# A minibinder against a DUF5615 domain-containing protein

The starting design was a 65-residue minibinder that laid its second and third helices against a DUF5615 domain-containing protein from Actinomycetota. All structures and binding effects described here came from computation, not from experiment.

Target sequence: MKLALDHHYSRRIAEQLRELGHDVVAAVEVGWETMEDTDVLDRCRDEGRALLTNNVADFALIARRWQESGQEHLGIVFTSDSSMPRTMDTIGRYVEVLDDLMSQYPGRLAFAGRVHWLNG

Starting design: SFKVTPSLRKDLEKNLNEIHKIKHKVSKEELNRFVQDAGDSIAKKHGEEGFALFLMLAADVVGAN

Here is the predicted structure of the unmutated complex.
């Protein structure tokens, strides 16, 4: 899969995943941090990317509305800050878990229309 | 195929009722934290299919007026 990290995640996660051979961008690297959430999901679809986000409530609603309008995203991977803290000390954990996930699902459409809980 | 067990139904009802109760009383950030924590609990106990069902139902509750 190709992945985008929303603006809540460190660009260092994306940098390290790219060093491992994955196609990953962070929103903070590409200037998406001021975009509306629906525009972020549109951009991910246009670029062939699943989205990683901790904004579960807002993206649940967006995903539901896309389903109702016959649109399909390429996957939304959710995290909880309780189980996957977002600190400088946890970058390695994010890289490890996401490397495993992306290695299991290398196809661009692997998560099309799906929601996934990371580290469940 | 996936089945909604009595345990999953009870957990869904509890969390969805709480979302309905608080959605207009707390900040967006506080609501998201609750939905994160509920989703995490359901995913751990009931698996990814339980989580996906929770998320769909939660979206309906959050989106209702």
């Amino acid at each position: 899969m190709k992945l985008a990290l929303d603006h809540h995640y460190s660009r260092r996660i994306a940098e390290q995943l790219r060093e491992l051979g994955h196609d990953v961008v962070a929103a903070v690297e590409v200037g998406w941090e001021t975009m509306e959430d629906t525009d972020v999901l549109d951009r991910c679809r246009d670029e062939g990317r699943a989205l990683l986000t901790n904004n579960v409530a807002d993206f649940a609603l967006i995903a539901r509305r896309w389903q109702e309008s016959g649109q399909e995203h390429l996957g939304i991977v959710f995290t909880s800050d309780s189980s996957m803290p977002r600190t400088m000390d946890t970058i390695g954990r994010y890289v490890e878990v996401l490397d495993d996930l992306m290695s299991q699902y290398p196809g661009r459409l692997a998560f099309a229309g799906r929601v996934h809980w990371l580290n469940g | 195929s996936f089945k909604v067990t009595p345990s999953l139904r009870k957990d869904l009802e509890k969390n969805l009722n709480e979302i309905h109760k608080i959605k207009h009383k707390v900040s967006k950030e506080e609501l998201n934290r609750f939905v994160q924590d509920a989703g995490d609990s359901i995913a751990k106990k009931h698996g990814e299919e339980g989580f996906a069902l929770f998320l769909m139902l939660a979206a309906d509750v959050v989106g209702a007026n």

On helix 2, binder Asn32 and Gln36 hydrogen bonded to the target backbone around Asn54, while binder Asp37 and Asp40 reached target Ser82 and Ser83. On helix 3, binder Phe51 and Leu55 covered a nonpolar surface including target Phe78, Val115 and Trp117. Salt bridges joined binder Lys28 to target Asp58 and binder Asp60 to target Arg64. Each step made one substitution in the template, the best design up to that point, and was judged against it.

## Step 1: Q36R

In the computational screen, Q36R was predicted to weaken binding greatly. Binder Gln36 had hydrogen bonded to the backbone of target Asn54 and Asp81 while resting against Val56. With arginine, the binder could not be placed reliably, suggesting that a longer, charged side chain did not fit where the amide had bridged two target loops.

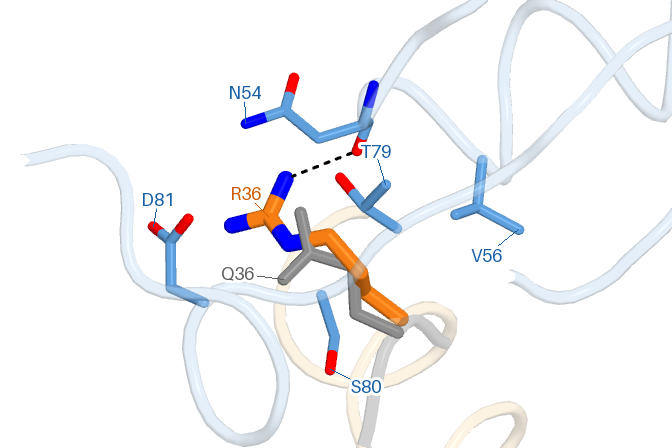
Q36R near target Asn54, Val56 and Asp81, with the old side chain in gray, the new one in orange and target residues in blue. Here and below, any dashes link polar atoms that lie close in one sampled model; the text counts only contacts that most of the models share.

## Step 2: F51R

Under F51R, predicted affinity went down. Binder Phe51 had lain against target Phe78 and Trp117, of which arginine kept only Trp117. Binder Asp40 and Ala43 also lost hold of that tryptophan, although new contacts formed with target Ser80 and Val56. A charge on this largely nonpolar surface probably unsettled the surrounding packing.

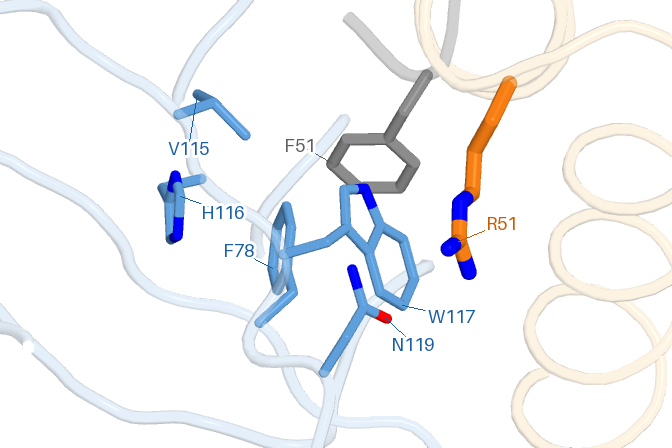
F51R beside target Phe78, Val115, His116 and Trp117.

## Step 3: N32I

With N32I, binding was expected to fall far below that of the template. Binder Asn32 had formed hydrogen bonds to the backbone of target Asn54, Val56 and Ala57, where a loop entered a helix. The isoleucine variant had no dependable bound arrangement, plausibly because a hydrocarbon side chain could not satisfy those backbone groups.

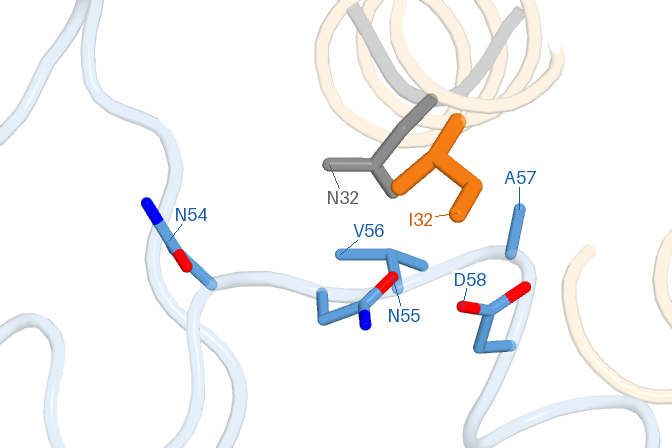
N32I, laid onto the template's pose, with target residues Asn54 to Asp58.

## Step 4: E48T

E48T appeared to leave computed affinity about where it was, and it was not carried forward. Binder Glu48, on helix 3, had leaned on target His116 and hydrogen bonded to it, whereas threonine only grazed target Val115. The histidine contact therefore seemed to bring little net benefit.

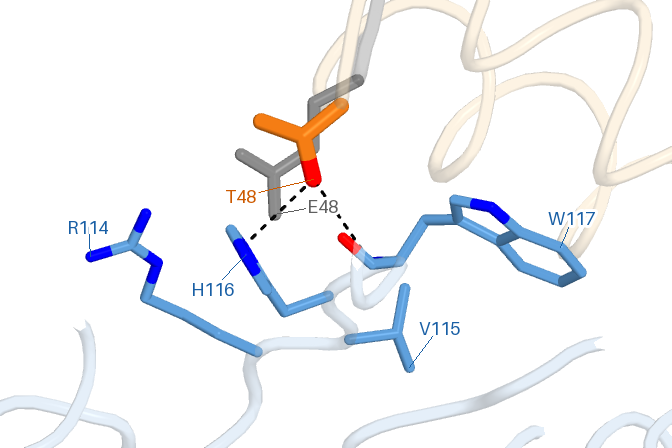
E48T alongside target Arg114, Val115, His116 and Trp117.

## Step 5: Q36Y

The Q36Y variant was modelled as a far worse binder than the template. No trustworthy complex emerged once tyrosine replaced the glutamine linking target Asn54 and Asp81. Tyrosine can form hydrogen bonds, but its rigid ring was probably too bulky and held the hydroxyl away from where the amide had been.

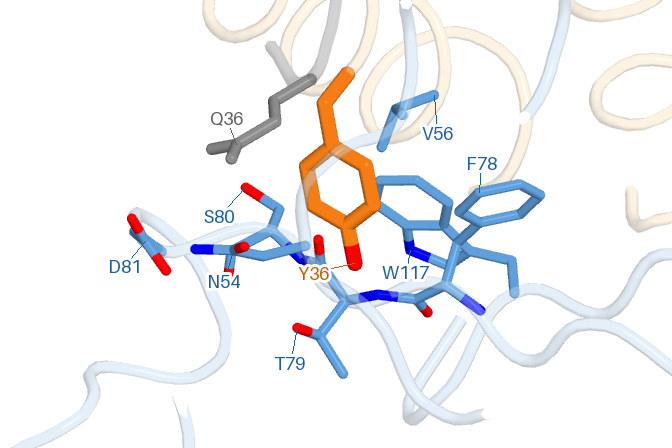
Q36Y, superimposed on the template's pose, among target Asn54, Val56, Phe78 and Asp81.

## Step 6: Q36M

The screen predicted much weaker binding for Q36M. Methionine resembles glutamine in length and flexibility, but cannot reproduce its hydrogen bonds to the target backbone. The binder's placement again became uncertain, which implied that filling the space beside target Val56 was not enough.

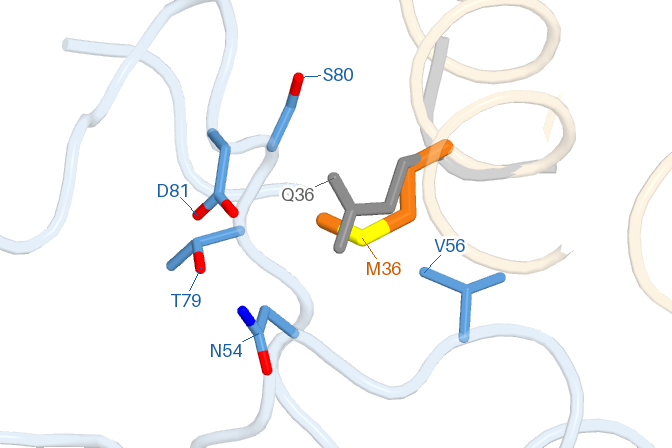
Q36M with target Asn54, Val56, Ser80 and Asp81.

## Step 7: G63I

Under G63I, modelled affinity declined. Binder Gly63, near the end of helix 3, had only brushed target Leu61. Isoleucine made fuller contact with that leucine, and binder Phe51 gained a contact with target Val115. These added contacts did not explain the poorer result.

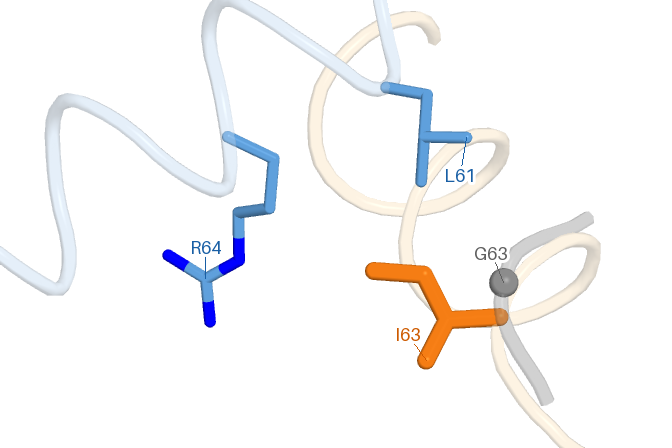
G63I facing target Leu61 and Arg64.

## Step 8: E48L

Once E48L was introduced, binding was expected to decrease sharply. Glutamate had engaged target His116, but the leucine variant could not be positioned with confidence. Because threonine had given up the same contact without penalty, the likelier problem was leucine itself, a wholly nonpolar side chain beside the polar groups of the target strand.

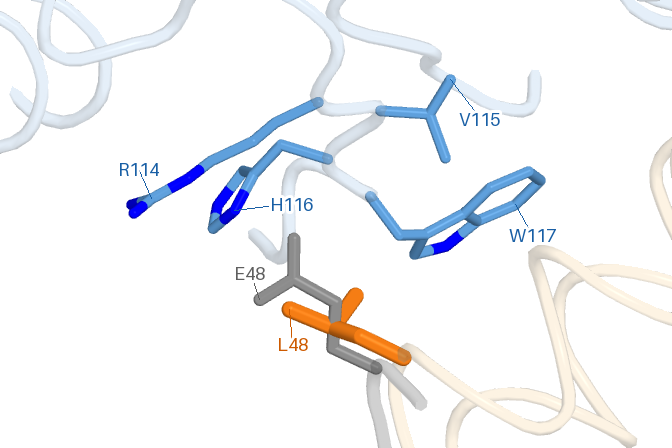
E48L next to target residues Arg114 to Trp117.

## Step 9: Q36H

Q36H seemed to leave predicted affinity far lower. Histidine, like glutamine, can both donate and accept hydrogen bonds, yet no reliable binding mode was found. Its ring presumably could not present those groups at the distances and angles required by the backbone of target Asn54 and Asp81.

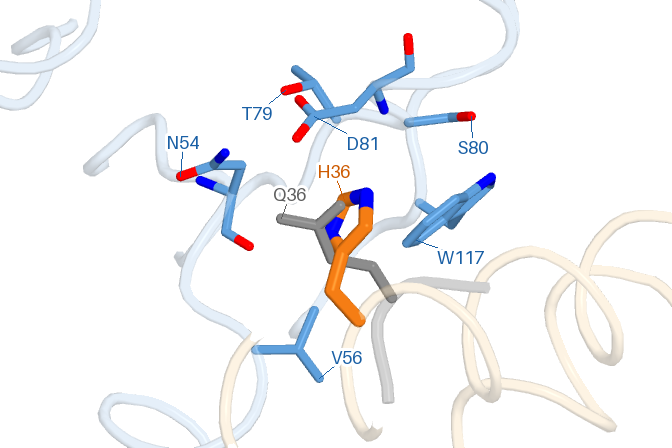
Q36H amid target Asn54, Val56, Asp81 and Trp117.

## Step 10: F51M

The F51M variant was predicted to be a better binder than the template. Where phenylalanine had contacted target Phe78 and Trp117, methionine ran along Val115, His116 and Trp117. Nearby, binder Leu55 exchanged its contacts with target Ala60 and Val115 for one with Val56. A flexible, uncharged chain may have followed the target strand more closely than the ring, without the cost of arginine's charge. F51M was carried forward in the new template.

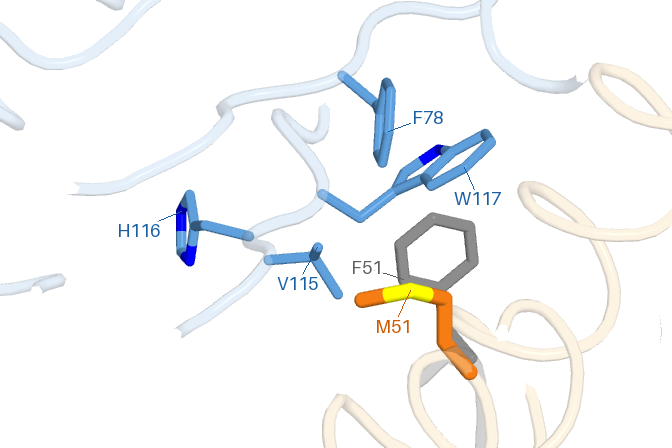
F51M against target Phe78, Val115, His116 and Trp117.

## Step 11: L55Y

In the screen, L55Y was predicted to weaken binding severely. Binder Leu55, in the middle of helix 3, had nestled against target Val56 and Phe78. The tyrosine variant gave no well-defined complex, perhaps because this nonpolar site had neither room for the ring nor a partner for its hydroxyl.

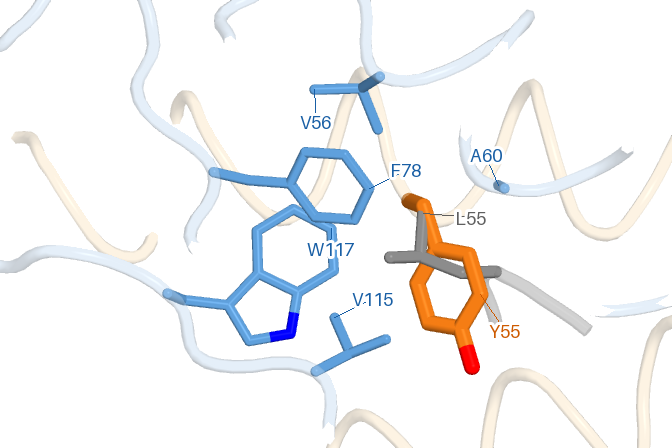
L55Y near target Val56, Ala60, Phe78 and Trp117.

## Step 12: N32D

Under N32D, computed affinity dropped steeply. Aspartate keeps the shape of asparagine but trades its hydrogen-bond donor for a negatively charged oxygen, and the binder's position became unreliable. Together with N32I, this suggested that the backbone of target Asn54, Val56 and Ala57 called for a neutral group able to donate as well as accept.

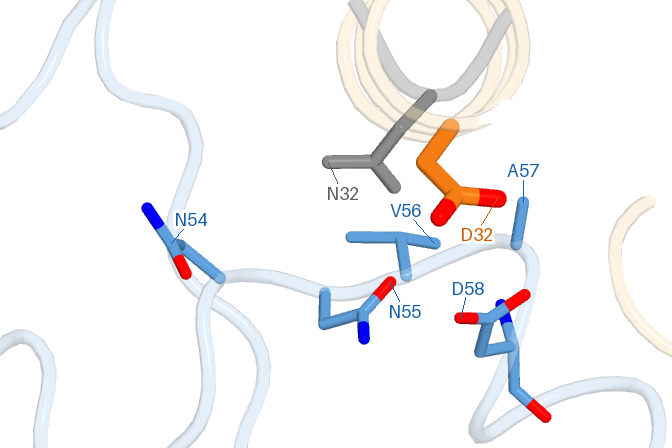
N32D, overlaid on the template's pose, beside target residues Asn54 to Asp58.

## Step 13: Q36N

With Q36N, binding was expected to decrease greatly relative to the template. Binder Gln36 had been touching target Val56 and Ser80 in addition to making its backbone hydrogen bonds. Asparagine preserved the amide on a chain shorter by one carbon, yet gave no dependable placement. Reach thus appeared to matter as much as chemistry.

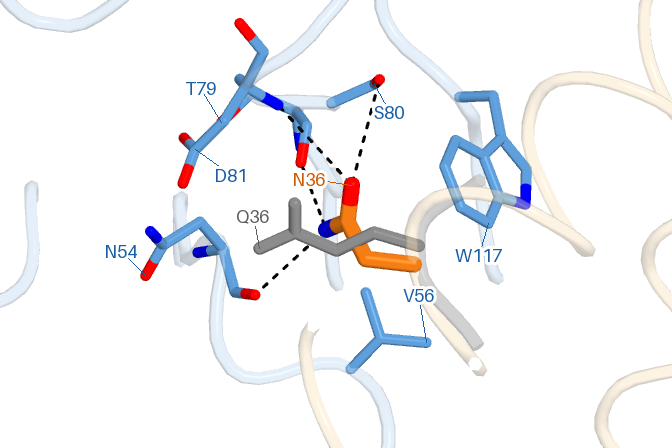
Q36N among target Asn54, Val56, Ser80 and Asp81.

## Step 14: V62I

V62I appeared to leave predicted affinity much higher. Binder Val62, late in helix 3, had made no persistent contact with the target, and isoleucine only just reached target Ala57. So slight a contact did not account for so large a gain. Isoleucine may have improved the binder's own packing or helix stability, although this remained conjecture. V62I joined F51M in the template.

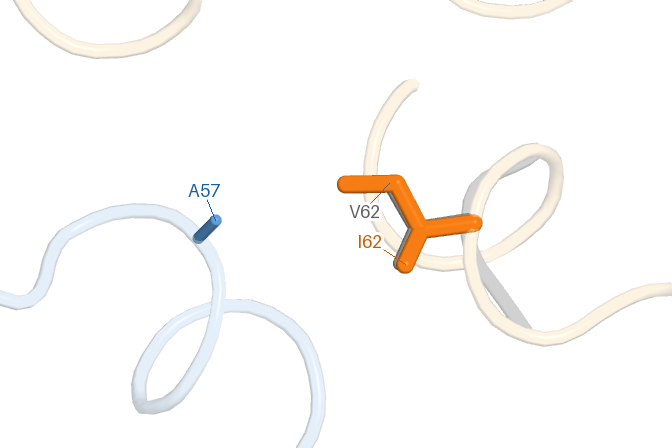
V62I opposite target Ala57.

## Step 15: G39R

The G39R variant was computed to be a far poorer binder than the template. Binder Gly39, on helix 2, had made only glancing contact with target Trp117, and with arginine no credible bound arrangement was obtained. The absence of a side chain had probably allowed the helix to approach the target closely.

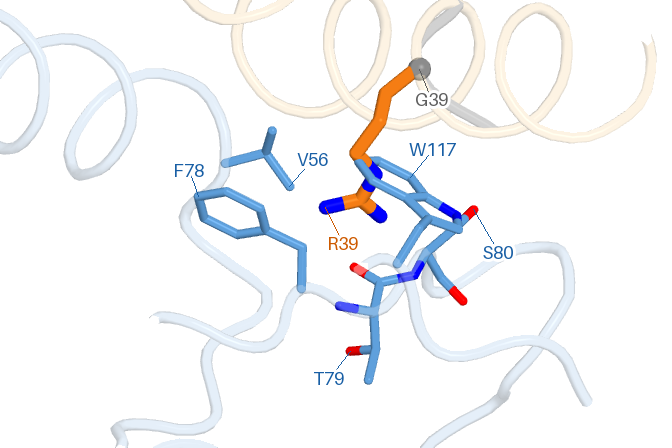
G39R, laid onto the template's pose, with target Val56, Phe78, Ser80 and Trp117.

## Step 16: D40S

The screen predicted that D40S would weaken binding. Binder Asp40 had rested against target Ser80 and Trp117 and hydrogen bonded to Ser83 and Trp117. Serine retained only the packing against the tryptophan. Elsewhere, binder Glu48 ceased to lean on target His116, while binder Leu55 regained target Ala60. Serine was probably too short to span the gap between the tryptophan and the target's serine-rich loop.

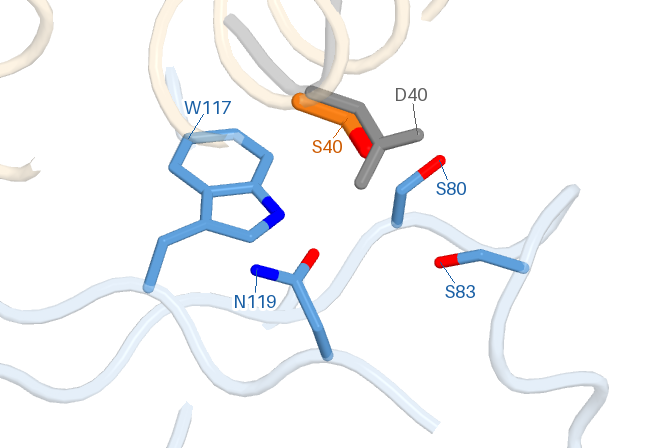
D40S beside target Ser80, Ser83, Trp117 and Asn119.

## Step 17: G39V

Under G39V, modelled affinity fell a long way. Valine pressed against target Trp117 more fully than glycine had, binder Arg33 gained a hydrogen bond to target Ser82, and binder Leu55 shifted from target Val56 to Ala60. However, binder Asp40 lost its contacts with target Ser80 and Ser83. Even a modest side chain at position 39 seemed to wedge helix 2 out of its seat.

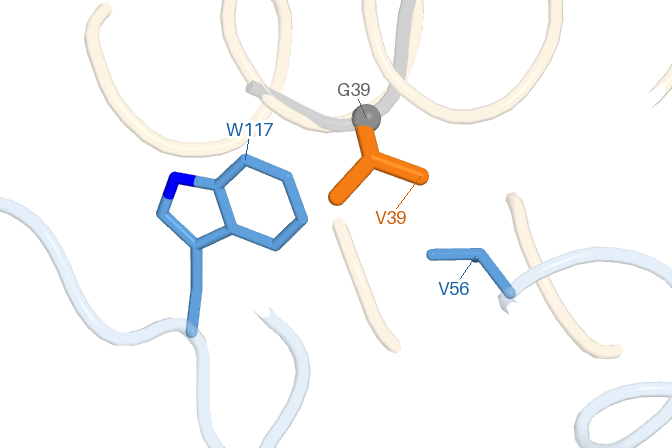
G39V with target Val56 and Trp117.

## Step 18: E48Q

Once E48Q was introduced, binding was expected to increase relative to the template. Binder Glu48 had by then formed a salt bridge with target Arg114 as well as its hydrogen bond to His116. Glutamine gave up both, but lay against target His116 and Trp117 and hydrogen bonded to the backbone of Trp117. A neutral amide apparently suited this strand, offering a backbone interaction that threonine had not made and leucine could not. E48Q was carried into the template.

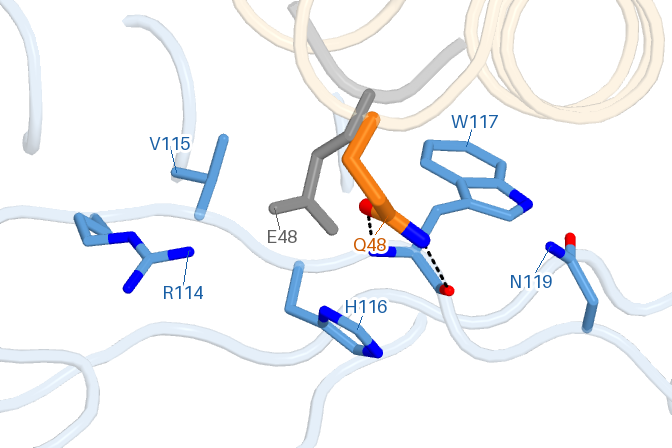
E48Q alongside target Arg114, His116, Trp117 and Asn119.

## Step 19: D40H

The D40H variant was predicted to be about as good a binder as the template, and it was not adopted. Histidine lacked the hydrogen bonds of aspartate but stayed in contact with target Ser80, Ser83 and Trp117. Set beside D40S, this suggested that reaching both the loop and the tryptophan mattered more than charge or any particular hydrogen bond.

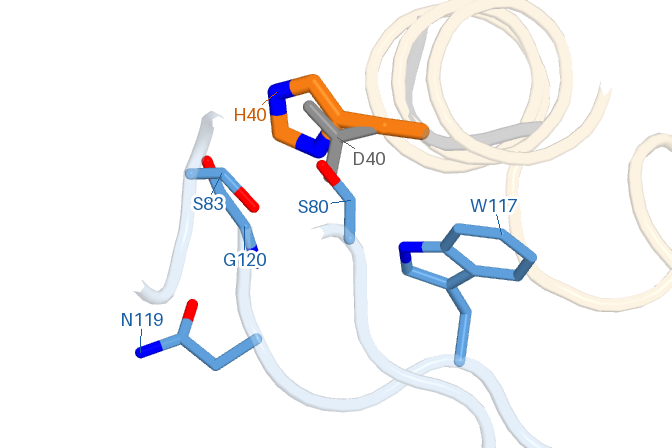
D40H near target Ser80, Ser83, Trp117 and Asn119.

## The E48Q/F51M/V62I design

The best design overall carried E48Q/F51M/V62I, all on helix 3. It was predicted to bind far better than the starting design, and its interface was modelled with confidence.

Final design: SFKVTPSLRKDLEKNLNEIHKIKHKVSKEELNRFVQDAGDSIAKKHGQEGMALFLMLAADVIGAN

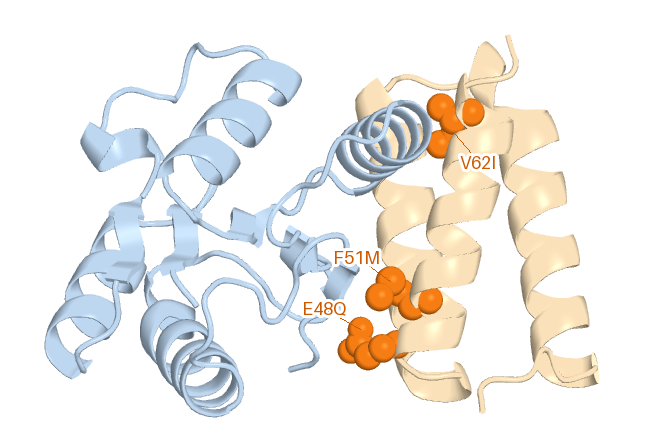
The whole final complex, with the target in pale blue, the binder in pale orange and the E48Q/F51M/V62I side chains as orange spheres.

On binder helix 2, the predictions favored neutral amides matched to the target backbone: Asn32 against target Asn54, Val56 and Ala57, and Gln36 between target Asn54 and Asp81. Every replacement tried at either position was heavily penalized. Beside target Trp117, they favored glycine at binder position 39, and at position 40 a residue that also reached target Ser80 and Ser83, whether aspartate or histidine.

On helix 3, they favored glutamine at position 48 to engage the target strand's backbone, flexible and nonpolar methionine at 51, leucine over tyrosine at 55, and isoleucine over valine at 62, the last for reasons the contacts left unclear. The salt bridges of binder Lys28 and Asp60 persisted, but their importance was not tested. The changes to avoid, on these predictions, were altered amides at 32 and 36, added bulk at 39, 55 or 63, a shortened side chain at 40, leucine at 48 and a positive charge at 51.